The starting design is a nanobody that sits against a helix of a short subunit dehydrogenase from Hyphomicrobiales, possibly just one domain of that protein.

Target sequence: MIKDKVIIITGASSGIGEATAKQLASKGGKVVLGARRIDKLKQISEDIVAAGGQAVYQELDVTNPAHSKAIAALAQESFGRVDAIFLMPASCRHRRFRPLR

Starting nanobody: QVQLQESGGGLVQAGGSLRLSCAVSGSSSDFVVKGWYRQAPGKQREFVASIVDDSITRYRDSVKGRFTISRDNAKNTVYLQMNSLKPEDTAVYYCNARDIELEDLNKFEDYWGQGTQVTVSS

Here is the predicted structure of the unmutated complex.
């Protein structure tokens, strides 16, 4: 189900975001990590790749439409599509996802 | 109607530098992702670099550290500074603008220039 799906994860440098990214990647998901702190994204991405997963990352401020377009472009360039987006705002730790049709 | 025109290509020795320019004319969104792609004979067009919002840049791994993308909003122009050029950089370079719909991230419009030839001799 997750294998080969391309998933954008906002707030990916949070504890829940990191755990979600690693779990999805371990199941064959291709994860696209977005958050404001790129140094943490780099480390999470390296951890995923070292475990045999697939990850790319980019700075993302969810309030900036240019950033949303930029991370979508990264997903398209890296993996060819976008299948889902997990929205993890800073004030809410519940996972939210939005499947794309 | 959006139009993109590349300039700055040419013949250069290995180790040399070129600066490509892409002038954008017509109507365009402020949030369009702009970038450079290249295509060598017999190969598929491949991503080189992109820029959005003056600060978010992405590079193909093989050009990181050698190429720099930038833009000048006053002139509505995107640049690609190419340093330490290698023969494998030989290609037609295309400027691209991609407008992605925020409501469906799989929908987008691409606009392409006509291309500028870059030839790197050994």
């Amino acid at each position: 189900m997750i294998k080969d799906k391309v998933i954008i994860i906002t707030g990916a440098s949070s504890g829940i975001g990191e755990a979600t990214a690693k779990q999805l990647a371990s199941k064959g998901g291709k994860v696209v990590l977005g958050a404001r702190r790129i140094d943490k994204l780099k480390q999470i991405s390296e951890d995923i790749v070292a475990a045999g997963g697939q990850a790319v990352y980019q700075e993302l401020d969810v309030t900036n439409p240019a950033h949303s377009k930029a991370i979508a472009a990264l997903a398209q360039e890296s993996f060819g599509r976008v299948d889902a987006i997990f929205l993890m705002p800073a004030s809410c730790r519940h996972r939210r996802f939005r499947p794309l049709r | 109607q959006v139009q993109l025109q590349e300039s700055g290509g040419g013949l250069v020795q290995a180790g040399g530098s070129l600066r490509l320019s892409c002038a954008v004319s017509g109507s365009s969104s402020d949030f369009v992702v702009k970038g450079w792609y290249r295509q060598a004979p017999g190969k598929q067009r491949e991503f080189v670099a992109s820029i959005v919002d003056d600060s978010i840049t992405r590079y193909r791994d093989s050009v990181k550290g050698r190429f720099t993308i930038s833009r000048d909003n006053a002139k509505n122009t995107v640049y690609l500074q190419m340093n330490s050029l290698k023969p494998e950089d030989t290609a037609v370079y295309y400027c691209n603008a991609r407008d992605i719909e925020l409501e469906d991230l799989n929908k987008f419009e691409d606009y392409w220039g006509q291309g500028t030839q870059v030839t790197v001799s050994s």

Numbering runs sequentially along each chain. The nanobody's Val33, Val52, Ile56 and Ile100 cover the helix's alanine-rich face, while CDR3 reaches across to target Val82. All structures and outcomes here are computed, with no binding measurements behind them. Each round mutates the reference, meaning the best nanobody so far.

## Round 1: Position 31

Problem: Phe31 in CDR1 grazes target Lys69. What does mutating Phe31 to Tyr do?

Solution: The mutation is predicted to be neutral, so the reference stands. Tyrosine rests against target Pro65, Ala66 and Lys69, but the broader contact brings no clear advantage.

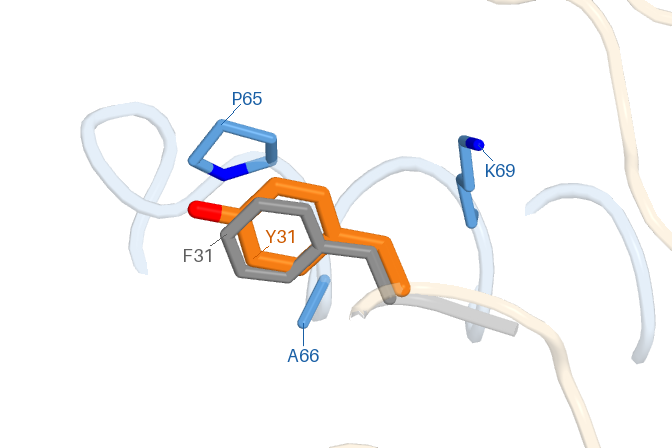
Phe31 to Tyr beside target Pro65, Ala66 and Lys69, with the old side chain gray, the new one orange and target residues blue. These views use one predicted model apiece and draw its polar contacts as dashes; only those that persist from model to model count as bonds in the text.

## Round 2: Positions 105 and 107

Problem: In CDR3, Leu105 touches target Ala72, Val82 and Leu100, while Lys107 has no steady partner. How do Leu105 to Gly and Lys107 to Ser fare?

Solution: Predicted to be beneficial, the pair enters the reference. Gly105 keeps the backbone hydrogen bond to target Gln76, and binder Ser50 and Glu101 engage target Glu77 and Lys69, respectively. A more flexible loop may settle better, though neither mutation is tested alone.

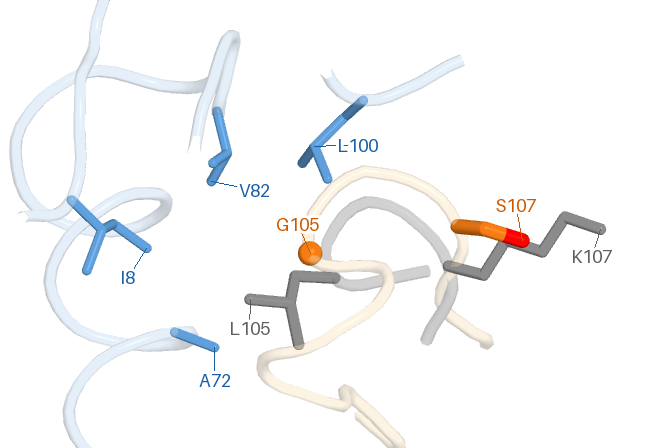
Leu105 to Gly and Lys107 to Ser, with target Ala72, Val82 and Leu100.

## Round 3: Positions 58 and 103

Problem: Arg58 in CDR2 forms a salt bridge with target Glu77, and Glu103 skims target Ile85, Arg98 and Leu100. What follows from Arg58 to Tyr with Glu103 to Leu?

Solution: The combination is predicted to be strongly deleterious and is dropped. No reliable pose emerges, so lost charge pairing is only a possible cause.

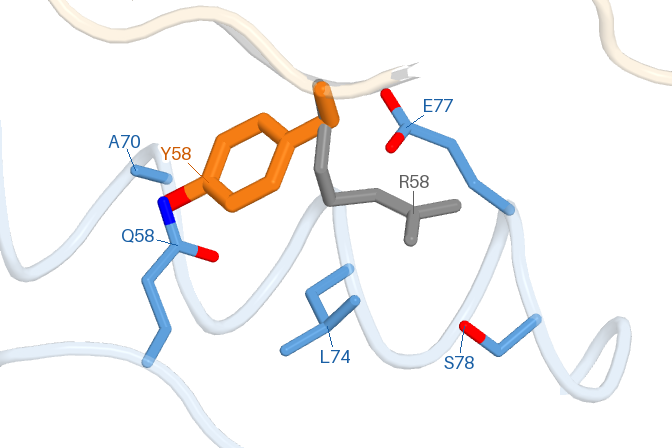
Arg58 to Tyr, overlaid on the reference pose near target Leu74 and Glu77.

## Round 4: Positions 31, 101 and 102

Problem: Phe31 and Glu101 contact target Lys69, while Leu102 lies against target Ile8, Ser68 and Ile85. What about Phe31 to Glu, Glu101 to Tyr and Leu102 to His?

Solution: A strongly deleterious prediction leaves the reference unchanged. The variant cannot be placed confidently; losing a salt bridge and two hydrophobic side chains together may cost too much.

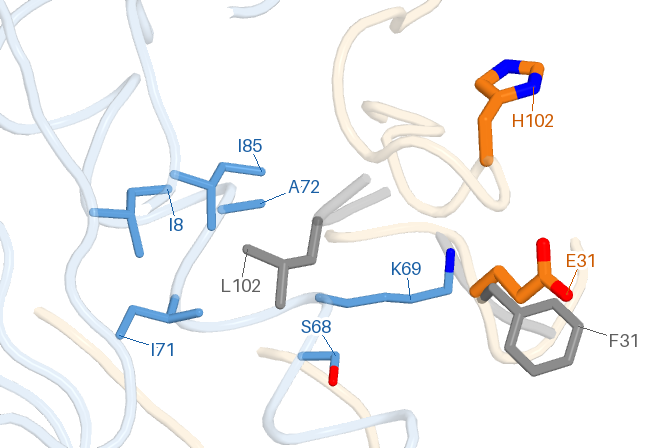
Leu102 to His and Phe31 to Glu, overlaid on the reference pose near target Ser68 and Lys69.

## Round 5: Position 32

Problem: Val32 in CDR1 makes no lasting target contact. Does Val32 to Asp matter?

Solution: This single mutation is predicted to be beneficial and is kept. Asp32 forms a salt bridge with target Lys69, which also pairs with binder Asp53 and releases binder Glu101. The two aspartates plausibly make a good site for the lysine's positive charge.

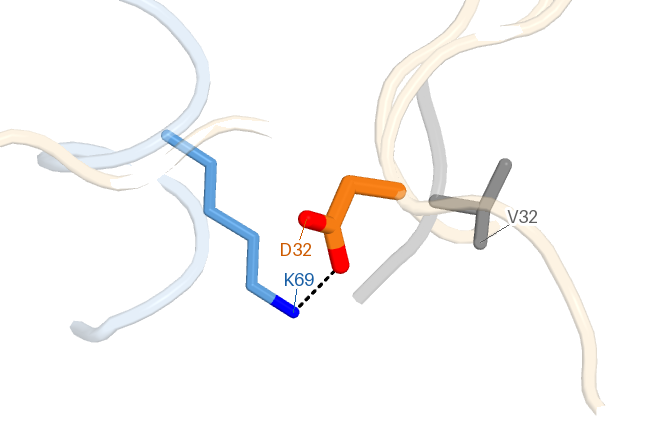
Val32 to Asp beside target Lys69.

## Round 6: Positions 100 and 105

Problem: Ile100 covers target Lys69, Ala72 and Ala73, and Gly105 now brushes target Gln76, Val82 and Ile85. How do Ile100 to Val and Gly105 to Leu compare?

Solution: They are predicted to be deleterious and are discarded. Leucine reaches target Val82, Ile85 and Leu100, but the shorter valine loses target Ala73. Helix coverage or loop flexibility may matter more than the added packing.

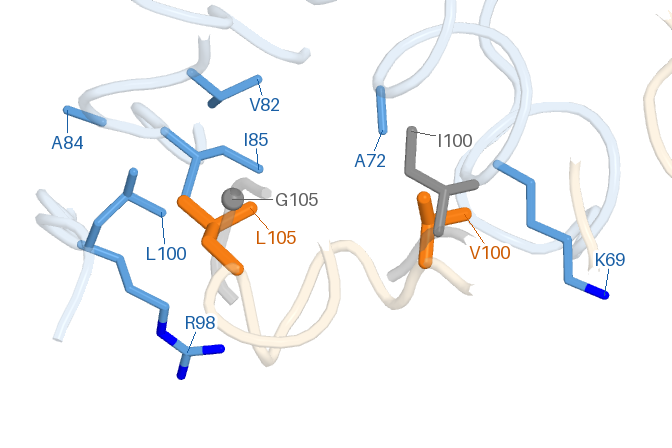
Gly105 to Leu and Ile100 to Val, with target Lys69, Ala72, Val82 and Ile85.

## Round 7: Positions 56, 100 and 106

Problem: Ile56 meets target Ala66, His67 and Ala70, Ile100 sits further along that helix, and Asn106 grazes target Gln76 and Val82. What comes of Ile56 to Leu, Ile100 to Asp and Asn106 to Phe?

Solution: The set is predicted to be strongly deleterious and is rejected. It yields no dependable pose, though burying aspartate's charge against alanines is a plausible penalty.

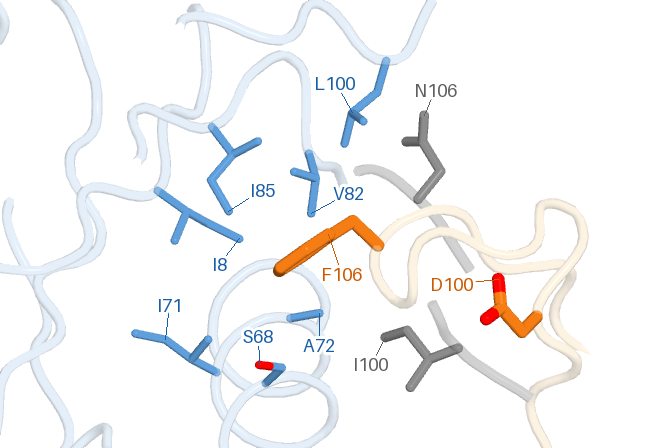
Asn106 to Phe and Ile100 to Asp, with target Ala72, Val82 and Ile85.

## Round 8: Positions 58 and 110

Problem: Arg58 leans on target Leu74 and pairs with target Glu77, whereas Asp110 has no steady contact. What do Arg58 to Asn and Asp110 to Glu bring?

Solution: The prediction is beneficial, and both carry forward. Asn58 hydrogen-bonds to target Glu77, whose salt bridge passes to binder Arg98, although binder Asp53 loses its bridge to target Lys69. The smaller asparagine may let the glutamate's partners rearrange favorably.

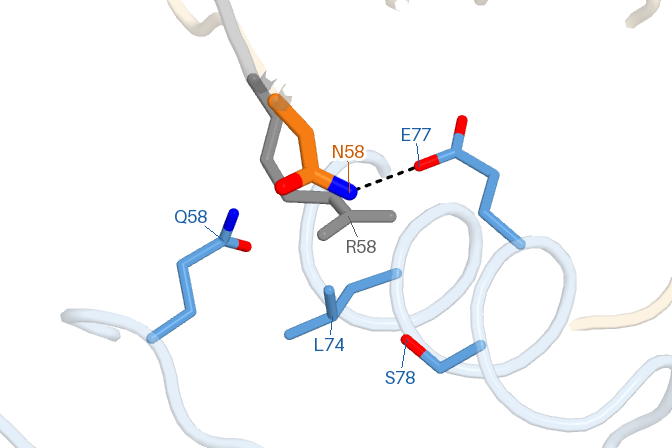
Arg58 to Asn near target Leu74 and Glu77.

## Round 9: Positions 99, 102 and 108

Problem: Leu102 touches target Ser68 and Lys69, while Asp99 and Phe108 currently lack stable contacts. What happens with Asp99 to Leu, Leu102 to Val and Phe108 to Lys?

Solution: Together they are predicted to be beneficial, giving a new reference. Val102 only skims the target, and the other two make no steady contact. Binder Val52 and Asp53 regain target Lys69, but the mutated residues' own contacts do not explain the improvement.

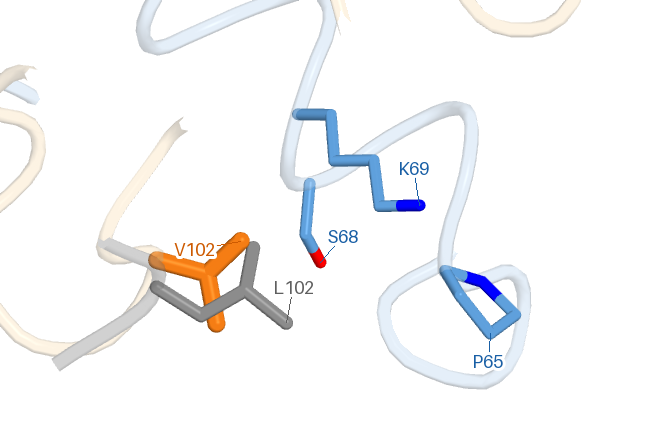
Leu102 to Val near target Pro65, Ser68 and Lys69.

## Round 10: Position 107

Problem: Ser107 now hydrogen-bonds to target Gln76. What does reverting Ser107 to Lys do?

Solution: The reversion is predicted to be neutral, and serine stays. Lysine lies against the same glutamine instead. This tolerance hints that Gly105 mattered more in round 2.

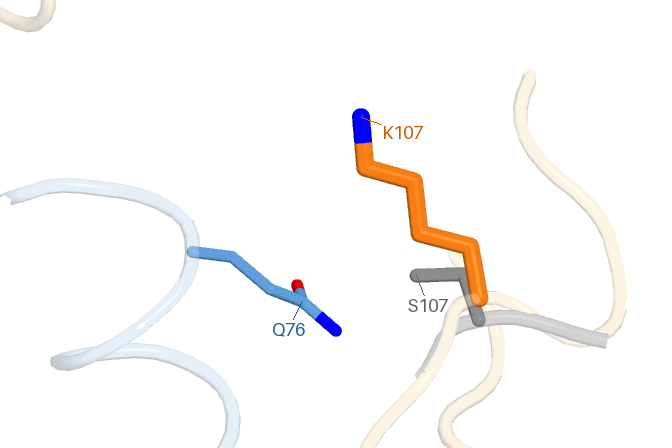
Ser107 to Lys beside target Gln76.

## Round 11: Positions 53, 102 and 104

Problem: Asp53 contacts target Ala66 and Lys69, while Val102 and Asp104 brush the surface around target Ile85. How do Asp53 to Gly, Val102 to Leu and Asp104 to Thr fare?

Solution: Their net effect is predicted to be neutral, so none is kept. Gly53 loses contact, Thr104 stays peripheral, and Leu102 settles against target Ser68 and Lys69. Binder Asp32 may satisfy that lysine well enough.

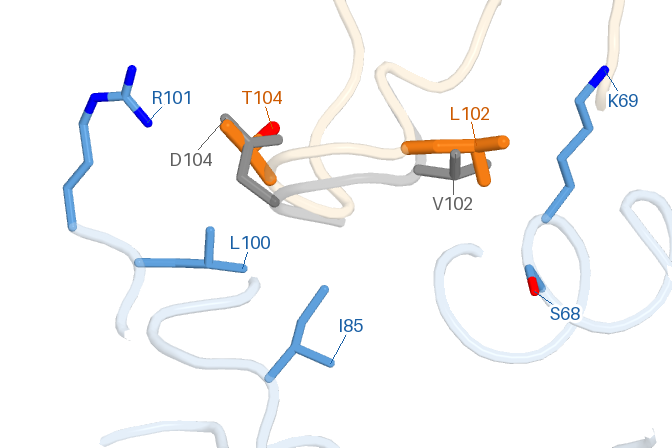
Val102 to Leu and Asp104 to Thr, with target Ser68, Lys69 and Ile85.

## Round 12: Positions 53 and 104

Problem: Asp53 bridges to target Lys69, and Asp104 grazes target Val82, Ile85 and Arg98. What about Asp53 to Gly with Asp104 to Asn?

Solution: Again the prediction is neutral, and the reference holds. Asn104 makes only light contact, and Gly53 makes no steady one. With no Leu102 to compensate this time, the Asp53 bridge appears dispensable.

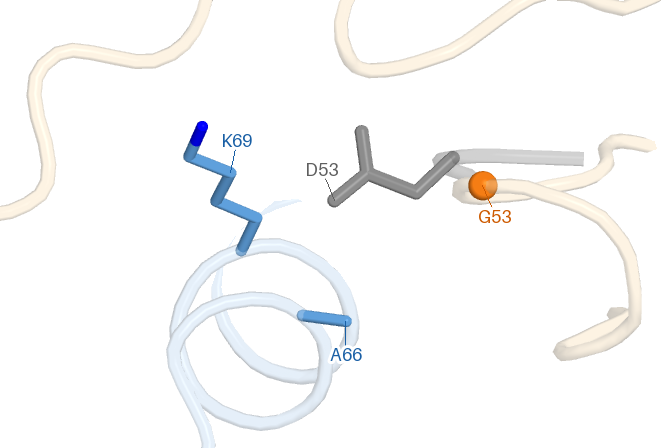
Asp53 to Gly near target Ala66 and Lys69.

## Round 13: Positions 50, 102 and 105

Problem: Ser50 hydrogen-bonds to target Glu77, Val102 skims target Lys69, and Gly105's backbone bonds to target Gln76. Where do Ser50 to Ala, Val102 to Lys and Gly105 to Leu lead?

Solution: Predicted to be strongly deleterious, the trio is dropped. Without a trustworthy pose, the suspects are a missing hydroxyl, positive charge near target Lys69 and a bulkier loop.

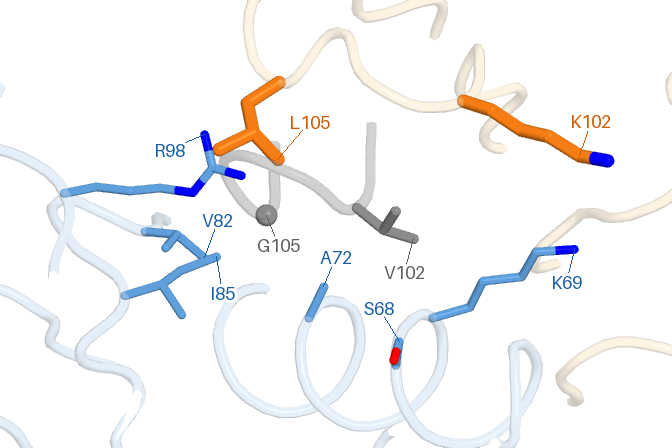
Gly105 to Leu and Val102 to Lys, overlaid on the reference pose near target Lys69 and Val82.

## Round 14: Positions 32, 105 and 107

Problem: Asp32 pairs with target Lys69, while Gly105 and Ser107 hydrogen-bond to target Gln76. What results from Asp32 to Ala, Gly105 to Asp and Ser107 to Asp?

Solution: These are predicted to be strongly deleterious and are not kept. The nanobody adopts a different pose, with Ala32 on target Gly15, Asp107 bridging to target Arg37 and Asp105 unpartnered. Disturbing two polar anchors together probably undermines the original site.

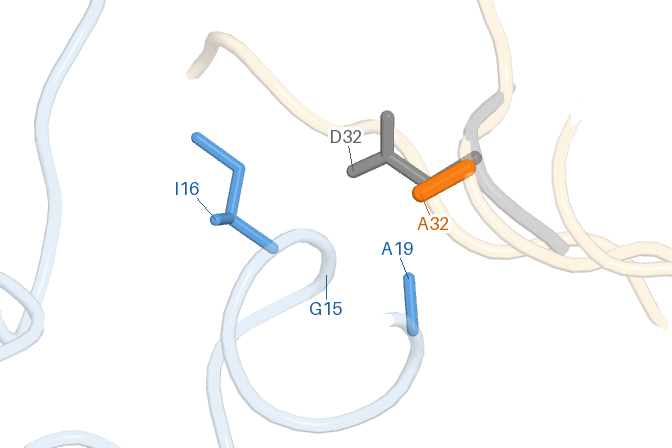
Asp32 to Ala near target Gly15, Ile16 and Ala19, with the reference laid onto the variant's pose.

## Round 15: Positions 56 and 98

Problem: Ile56 covers target Ala66, His67 and Ala70, and binder Arg98 engages target Gln76 and Glu77. What do Ile56 to Phe and Arg98 to Pro do?

Solution: The reference stays, as the pair is predicted to be strongly deleterious. No convincing pose is found. Proline cannot replace arginine's polar bonds and may distort CDR3, while phenylalanine may crowd the helix.

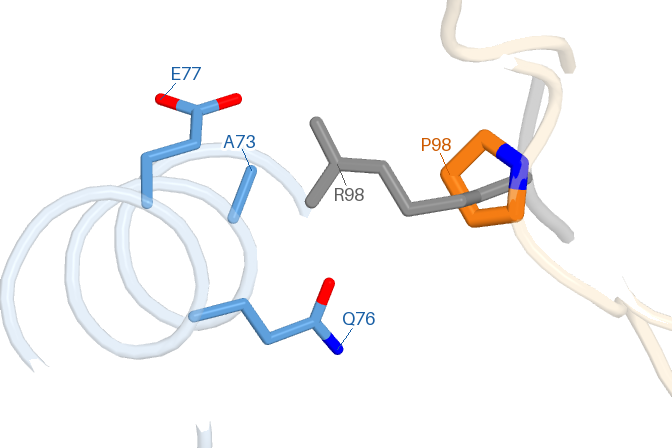
Binder Arg98 to Pro, overlaid on the reference pose near target Ala73, Gln76 and Glu77.

## Round 16: Positions 32, 52 and 106

Problem: Asp32 bridges to target Lys69, Val52 rests on target Lys69 and Ala70, and Asn106 brushes target Gln76 and Val82. What follows from Asp32 to Gln, Val52 to Tyr and Asn106 to Ser?

Solution: The variant is predicted to be strongly deleterious and is set aside. Its placement is uncertain, but glutamine lacks aspartate's charge, and tyrosine may be too large for valine's space.

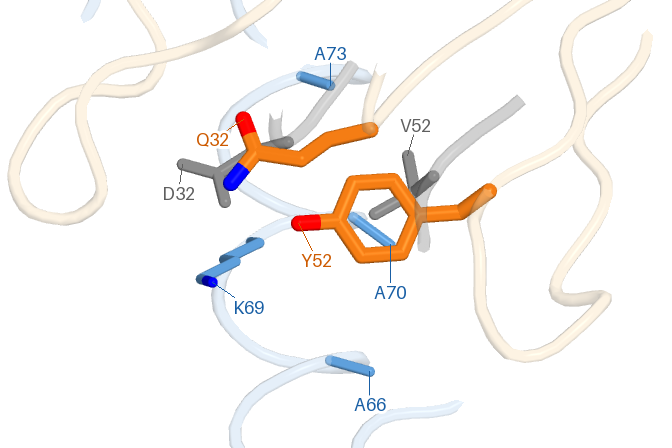
Val52 to Tyr and Asp32 to Gln, with target Ala66, Lys69, Ala70 and Ala73.

## What the target wants

The best design comes from round 9 and is predicted to be far better than the start. It carries Val32 to Asp, Arg58 to Asn, Asp99 to Leu, Leu102 to Val, Leu105 to Gly, Lys107 to Ser, Phe108 to Lys and Asp110 to Glu.

Final nanobody: QVQLQESGGGLVQAGGSLRLSCAVSGSSSDFDVKGWYRQAPGKQREFVASIVDDSITNYRDSVKGRFTISRDNAKNTVYLQMNSLKPEDTAVYYCNARLIEVEDGNSKEEYWGQGTQVTVSS

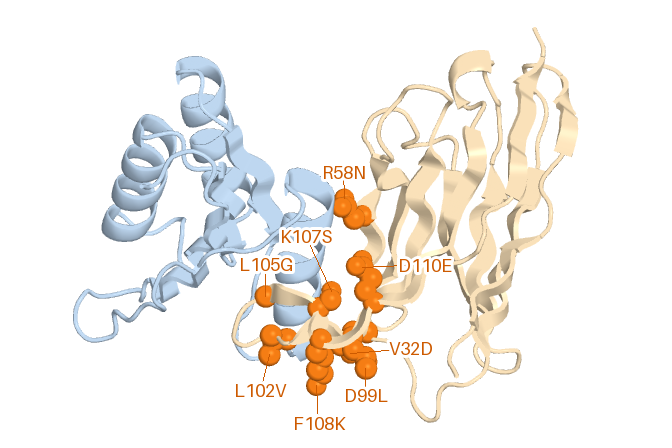
The final complex, with the target pale blue, the binder pale orange and side chains that differ from the start as orange spheres.

The predictions favor modest hydrophobic side chains over the helix's alanines, supplied by binder Val33, Val52 and Ile56, with polar anchors on either side. An aspartate at binder position 32, facing target Lys69, is the only gain isolated by a single mutation. Binder Ser50, Asn58 and Arg98 offer hydrogen bonds and positive charge to target Glu77, while binder Arg98, Ser107 and the Gly105 backbone hold target Gln76.

Binder positions 31, 53, 104 and 107 tolerate some change. The warnings are less certain because they come from combined mutations: the predictions favor avoiding aromatics at binder positions 52 and 56, a shorter or charged residue at 100, bulk at 105, and loss of the polar groups at 32, 50 and 98.